Biochemist: The target is the lipid/polyisoprenoid-binding YceI-like domain-containing protein.

Target sequence: MAALALLTIPAAAVGPEMAAPGWIVDPAASTLGYAGVGNSESFEGSFSKWSAQINFDPAHLDQSLAKVTIDTGSASSGDPSRDDPLREGSWFNIGAFPNATFTTNGITSTGPNAYVADGTLTIKGVSKPVKLPFTLTIDGDTAKMKGEAQIDRTEWGLGEGSWQDKSVDPNVTVKVDITATRAS

Starting binder: SSKKQALIAIYQRKADALQAQIKALLVIERTLENAQKIVRALIKQSNGKDKKKYKKILKKLKKADKIVIKMILAIYKKKSKYTKKIKKLQ

Modelled complex:
Amino acid sequence: MAALALLTIPAAAVGPEMAAPGWIVDPAASTLGYAGVGNSESFEGSFSKWSAQINFDPAHLDQSLAKVTIDTGSASSGDPSRDDPLREGSWFNIGAFPNATFTTNGITSTGPNAYVADGTLTIKGVSKPVKLPFTLTIDGDTAKMKGEAQIDRTEWGLGEGSWQDKSVDPNVTVKVDITATRAS
Amino acid sequence: SSKKQALIAIYQRKADALQAQIKALLVIERTLENAQKIVRALIKQSNGKDKKKYKKILKKLKKADKIVIKMILAIYKKKSKYTKKIKKLQ
Repeated sequence: MAALALLTIPAAAVGPEMAAPGWIVDPAASTLGYAGVGNSESFEGSFSKWSAQINFDPAHLDQSLAKVTIDTGSASSGDPSRDDPLREGSWFNIGAFPNATFTTNGITSTGPNAYVADGTLTIKGVSKPVKLPFTLTIDGDTAKMKGEAQIDRTEWGLGEGSWQDKSVDPNVTVKVDITATRAS
Repeated sequence: SSKKQALIAIYQRKADALQAQIKALLVIERTLENAQKIVRALIKQSNGKDKKKYKKILKKLKKADKIVIKMILAIYKKKSKYTKKIKKLQ
């Protein structure tokens, strides 16, 4: 006779505090990278300091979210001459903007183990929408996520003024490779 | 081998010299950007002949800045050649 009192509220109806289960990033097995072209030479790098809050359940995408915080001064290609300019005012301006963020606004399925994160990327105080297609596989308590996005760096003022010359290609590929374990 | 280590040392010295040149040019580039910011402010506050003069100065500063950026990128490409040679020997 008490079955009527067991109405459950779906997590989507109660907001982010009722989000999907948490996942803990393994930093040694994860990379947040970028690739670009300057003077017809390709270059790649990654950020060595970043963190992520991840709540994800493929059965409850409406309860799923991710927030990534990136230390902009941690960009490294292994070449200080490429890395040092990125810290300057025409690029990341790390003294004024030590962090960049990506916050999901929604995650949708595009097929088996395939998704798109619709999010807001904020760099140098400029917020723009970015779609991040990714794949995700879950094996027991381990999730492996891989995604790539193409962005136009000039939308965030990365490479301002005379750096807007196309000698450094505006197109930047963002590469994400995350390994995470269930929080519980 | 000691022959590989000697080559790596030579290439590393060449790469370091190019890195120092890039660093010096980046300081010049930052100075040119700051000068452009100042001149843009002067353009906003001026009229007539003074405004025309400042626009001409800004054009010259932009041109110089683009030349410095092209120099940085060319030297960077040259440095990359030695970095690749070192990597191949390791």

Structural biologist: Nothing here is measured; all structures and effects on binding are a model's predictions.

Biochemist: The first trial makes Leu73Gln and Lys84Tyr in the binder's second helix. What happens?

Structural biologist: The pair underperforms the starting design in silico. Neither version is placed reliably on the target, so contacts cannot explain the difference. The start remains the template, the best design so far, on which the next edits are made.

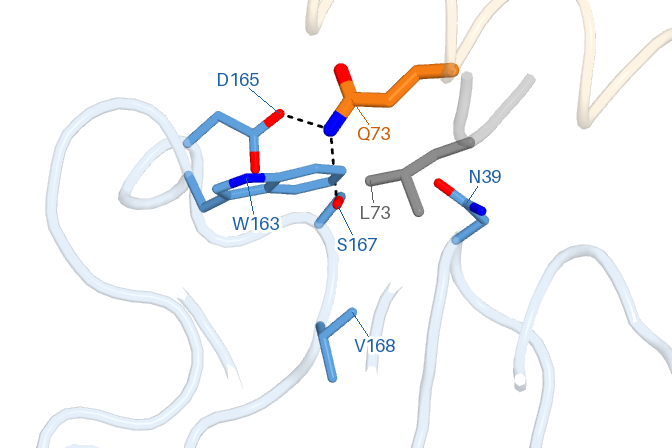
Leu73Gln near target Asn39, Trp163, Asp165 and Val168, with the old side chain gray, the new one orange and target residues blue. Throughout, dashed lines are the polar contacts of just the one model drawn; the text goes by what most predictions agree on, which may be fewer bonds.

Biochemist: What about Ile69Val with Lys79Arg, in the same helix?

Structural biologist: That design is predicted to bind far better and becomes the template. It now has a well-defined position on the target. Binder Val69 rests against the target's loop residues Ser162 and Trp163. Binder Arg79 forms a salt bridge with target Asp79, lies against Pro80 and Ser81, and hydrogen-bonds to that serine. Arginine's broad charged tip may suit this cluster by reaching several partners at once, but the edits come together, so neither gets sole credit.

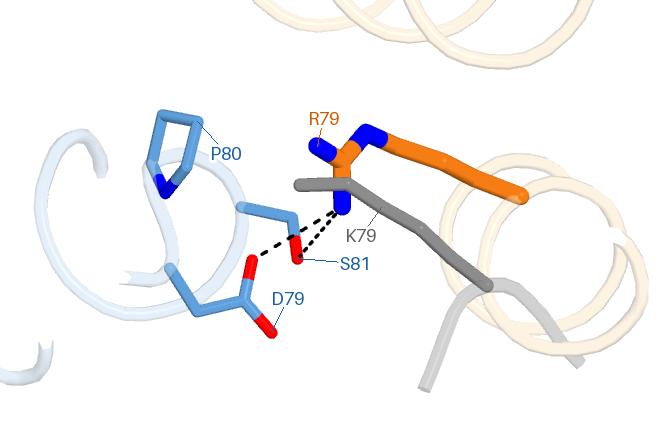
Lys79Arg with target Asp79, Pro80 and Ser81.

Biochemist: And Arg79Leu?

Structural biologist: It is predicted to bind far worse, so Arg79 stays. Leucine only grazes target Asp79 and Ser81, and its side chain can form neither the salt bridge nor the hydrogen bond. In the first helix, binder Gln19 also loses its hydrogen bonds to the backbone of target Pro80 and Ser81. New packing by binder Ile22 and Leu73 apparently cannot replace those polar links.

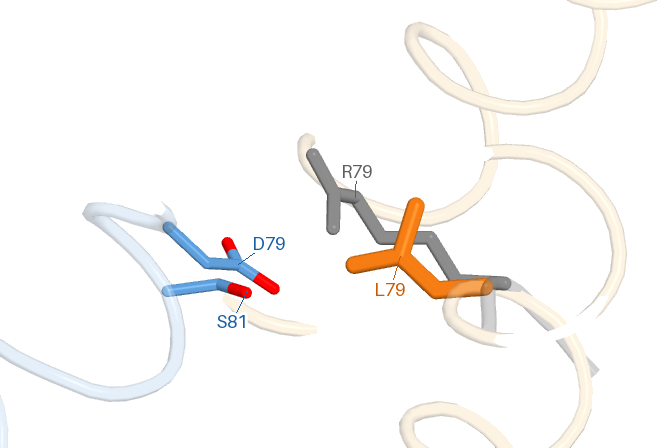
Arg79Leu with target Asp79 and Ser81, the old binder laid onto the new pose.

Biochemist: How do Val69Asn and Lys77Thr fare in the second helix?

Structural biologist: They underperform in silico and are dropped. Binder position 77 touches target Asn39 either way. Binder Asn69 trades valine's packing for hydrogen bonds to target Ser90 and Trp163. Binder Leu26 and Glu29 lose contact with that tryptophan, though Leu73 gains it. The large ring may prefer a nonpolar neighbor at 69, but this trial does not isolate that.

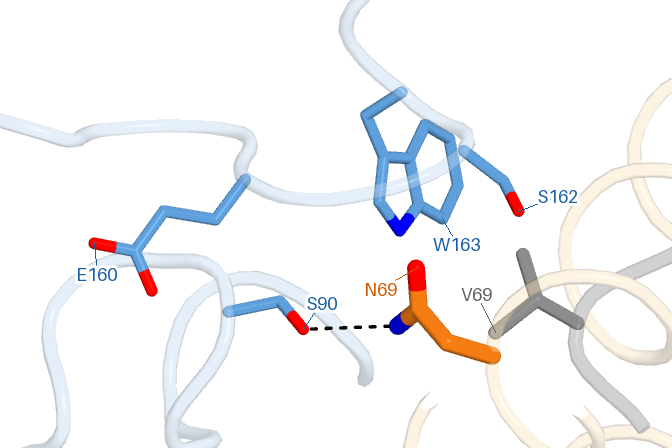
Val69Asn with target Ser90, Ser162 and Trp163.

Biochemist: What does Lys23Asn do in the first helix?

Structural biologist: The variant is predicted to bind far worse, and the template stands. Binder Lys23 only brushes target Asp84, yet with asparagine the binder has no dependable placement. So faint a contact hardly explains so large a drop, although losing a longer-range attraction between opposite charges might contribute.

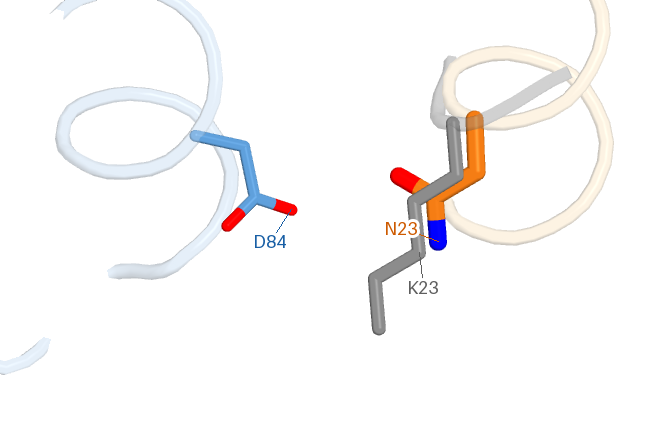
Lys23Asn near target Asp84, the variant laid onto the earlier design's pose.

Biochemist: And Tyr76Glu, in the second helix?

Structural biologist: It outperforms the template in silico and is carried forward. Binder Tyr76 lies against target Ser81 and Arg82 and hydrogen-bonds to the arginine. Glutamate keeps the packing, makes a salt bridge with Arg82 and adds a hydrogen bond to target Asn39. Binder Lys70 also gains a salt bridge with target Asp165. The new charge pairs seem to outweigh the cost of putting glutamate near the target's negative Asp79.

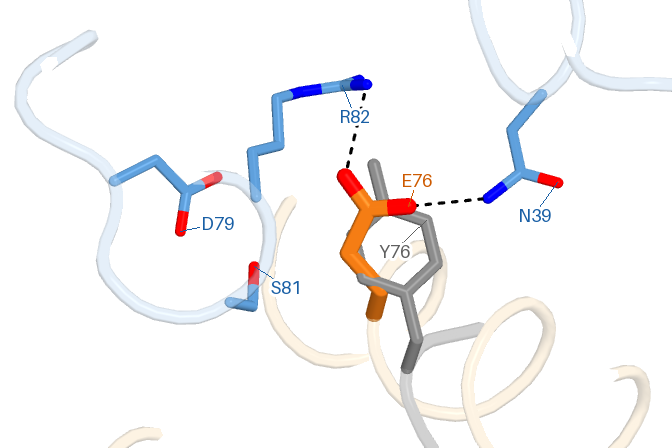
Tyr76Glu with target Asn39, Asp79, Ser81 and Arg82.

Biochemist: Next door, what comes of Lys77Leu?

Structural biologist: It is predicted to bind about as well, so the template keeps lysine. Both side chains lean on target Asn39, which suggests that this loop contact needs no charge.

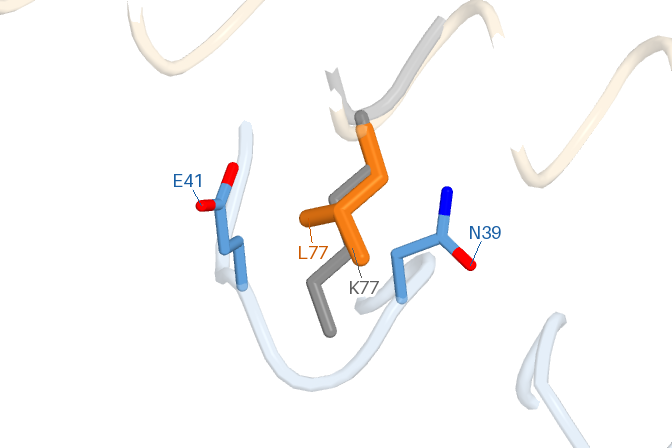
Lys77Leu with target Asn39 and Glu41.

Biochemist: What if Lys23His is combined with Arg79Leu?

Structural biologist: In silico the combination underperforms, and neither edit is kept. Binder His23 has no consistent partner, where lysine brushes target Asp84, and Leu79 again gives up the salt bridge with target Asp79. Binder Gln19 and Leu26 also lose contacts with target Asp84. Removing positive charge beside these aspartates is a plausible cause, though the edits' shares cannot be separated.

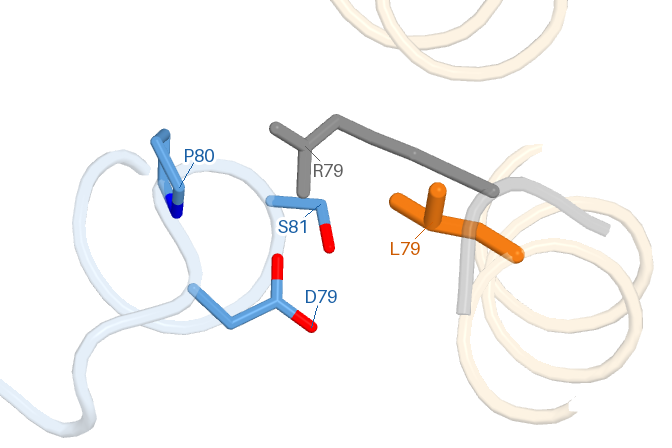
Arg79Leu with target Asp79, Pro80 and Ser81.

Biochemist: How about Asp65Phe, earlier in the second helix?

Structural biologist: It is predicted to bind worse, so aspartate stays. Binder Asp65 touches and hydrogen-bonds to target Ser162, whereas phenylalanine settles against Trp163. Elsewhere, binder Leu26 leaves that tryptophan, Lys70 loses its salt bridge, and Glu29 comes near the like-charged target Glu88. The added aromatic contact appears not to repay this rearrangement.

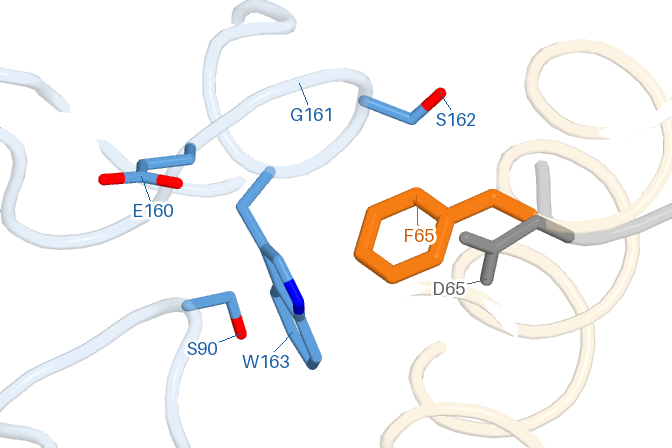
Asp65Phe with target Ser90, Ser162 and Trp163.

Biochemist: Back in the first helix, what follows from Glu29Arg?

Structural biologist: It underperforms by a wide margin in silico and is set aside. Binder Glu29 lies against target Trp163 and hydrogen-bonds to it, while the arginine variant cannot be positioned with confidence. Glutamate can accept a hydrogen bond from the ring's NH. Arginine's side chain is a donor and is longer, so it may be mismatched in both chemistry and size.

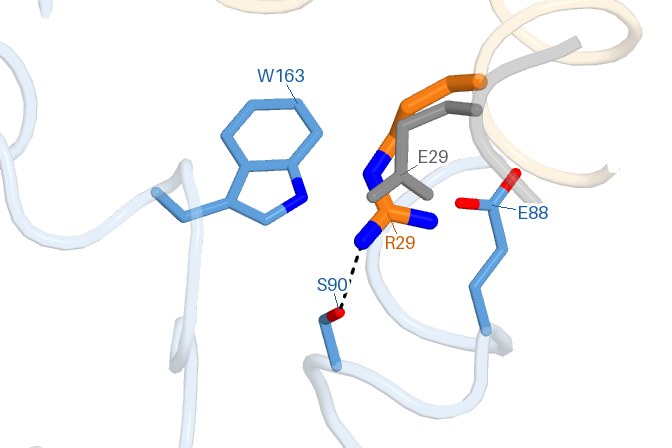
Glu29Arg near target Glu88, Ser90 and Trp163.

Biochemist: And Leu73Val together with Arg79Pro?

Structural biologist: That pair is predicted to bind far worse, leaving the template unchanged. Binder Leu73 nestles against target Asp165 and Val168, and its backbone hydrogen-bonds to Asn39; the shorter valine merely skims Asn39. Binder Pro79 touches target Ser81 but cannot pair with Asp79, and binder Lys70 loses its salt bridge too. Proline also tends to disrupt helices, so both lost contacts and backbone strain could matter.

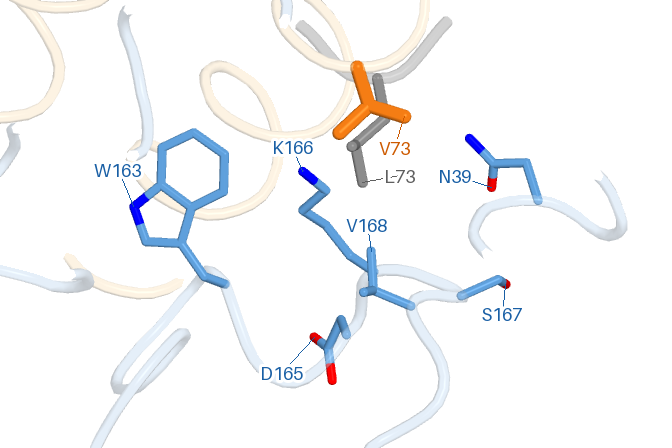
Leu73Val with target Asn39, Trp163, Asp165 and Val168.

Biochemist: What do Lys23Arg and Glu29Asn do together?

Structural biologist: They are predicted to bind better, and both enter the template. Binder Arg23 turns lysine's faint contact with target Asp84 into a salt bridge. Binder Asn29 gives up glutamate's packing against target Trp163 but keeps a hydrogen bond to it. The salt bridge is a tempting explanation, but neither edit is tried alone.

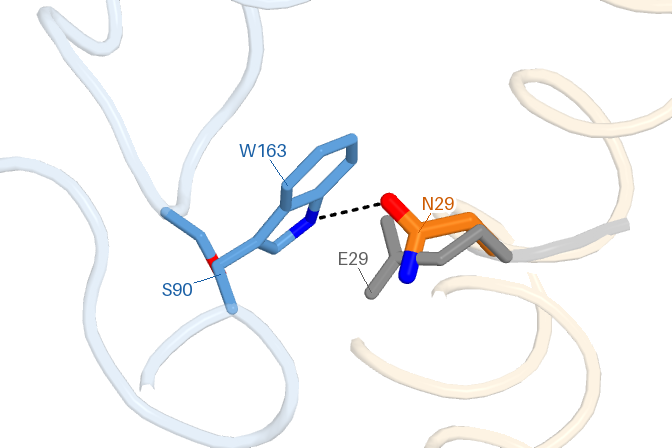
Glu29Asn with target Ser90 and Trp163.

Biochemist: How does Leu73Val fare alongside Lys77Met?

Structural biologist: This variant underperforms in silico and is not kept. Binder Met77 makes fuller contact with target Asn39 than lysine now does. Val73, however, loses leucine's packing against target Trp163, Asp165 and Val168, along with the backbone hydrogen bond to Asn39. The salt bridges of binder Lys70 and Glu76 also go. Since position 77 tolerates leucine, valine at 73 is the likelier cause, though that is an inference.

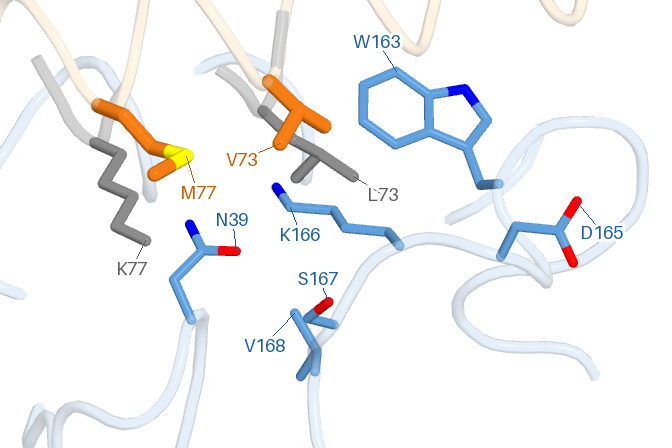
Leu73Val and Lys77Met with target Asn39, Trp163, Asp165, Lys166 and Val168.

Biochemist: What about Lys70Arg, in the second helix?

Structural biologist: It performs about level with the template in silico, and lysine stays. Binder Lys70 forms a salt bridge with target Asp165, which arginine scarcely reaches. That bridge may therefore contribute little by itself, at least while a positive charge remains nearby.

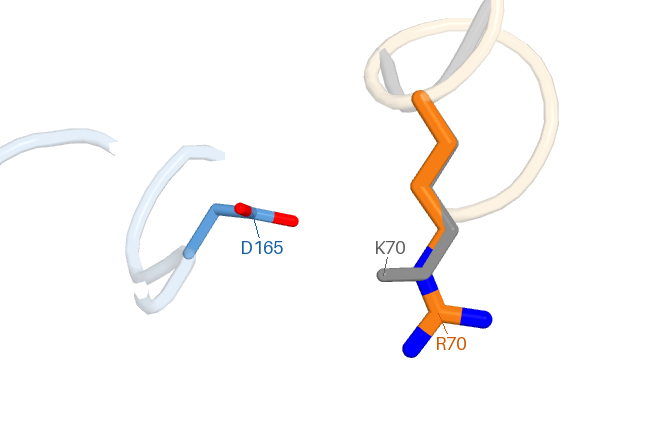
Lys70Arg with target Asp165.

Biochemist: And Val69Lys with Ile72Trp, in the same helix?

Structural biologist: The design is predicted to bind far worse, and both edits are dropped. In the template, binder Val69 and Ile72 both press against target Trp163, with Val69 also touching Ser162. The variant has no trustworthy placement. A charge beside the ring, crowding by a bulky new side chain, or both could be responsible.

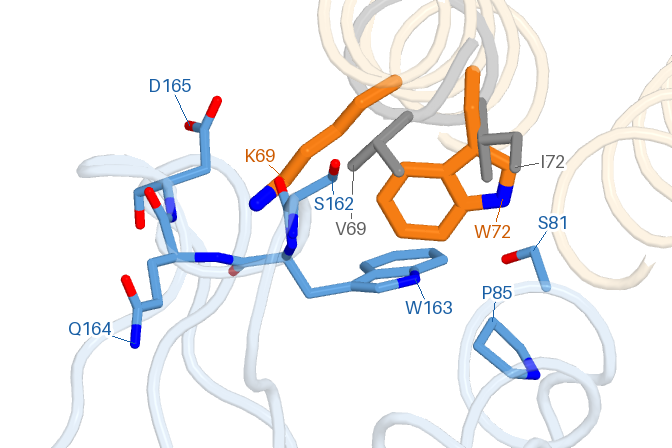
Val69Lys and Ile72Trp near target Ser81, Pro85, Ser162 and Trp163, the variant laid onto the earlier design's pose.

Biochemist: Which design ranks highest overall?

Structural biologist: The one carrying Lys23Arg, Glu29Asn, Ile69Val, Tyr76Glu and Lys79Arg. It is predicted to bind far better than the start, with a confidently modelled interface.

Its sequence is: SSKKQALIAIYQRKADALQAQIRALLVINRTLENAQKIVRALIKQSNGKDKKKYKKILKKLKKADKIVVKMILAIEKKRSKYTKKIKKLQ

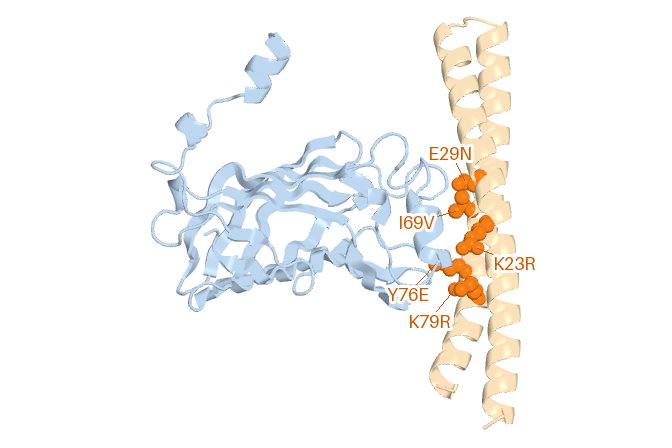
The whole final complex, with the target pale blue, the binder pale orange and side chains that differ from the start as orange spheres.

Biochemist: So what does this target want from a binder?

Structural biologist: The predictions favor two helices that surround target Trp163 with aliphatic side chains: binder Leu26, Val69, Ile72 and Leu73. At the edge of that patch they favor hydrogen-bond acceptors, with asparagine or glutamate at binder position 29 for the tryptophan, and aspartate at 65 for target Ser162.

They also favor complementary charges in and beside the target's short helix: binder Arg79 for target Asp79, binder Glu76 for target Arg82, and binder Arg23 for target Asp84. Binder Gln19 adds hydrogen bonds there. Binder Arg30 and Lys84 pair with target Glu88 and Glu41 respectively, though no trial isolates their value. Binder positions 70 and 77 look more forgiving, accepting arginine and leucine in turn.

The predictions argue against removing the positive charge at binder positions 23 or 79, and against arginine at 29 or phenylalanine at 65. On the less certain evidence of paired edits, they also disfavor a polar or charged side chain at 69, tryptophan at 72, and valine or glutamine at 73.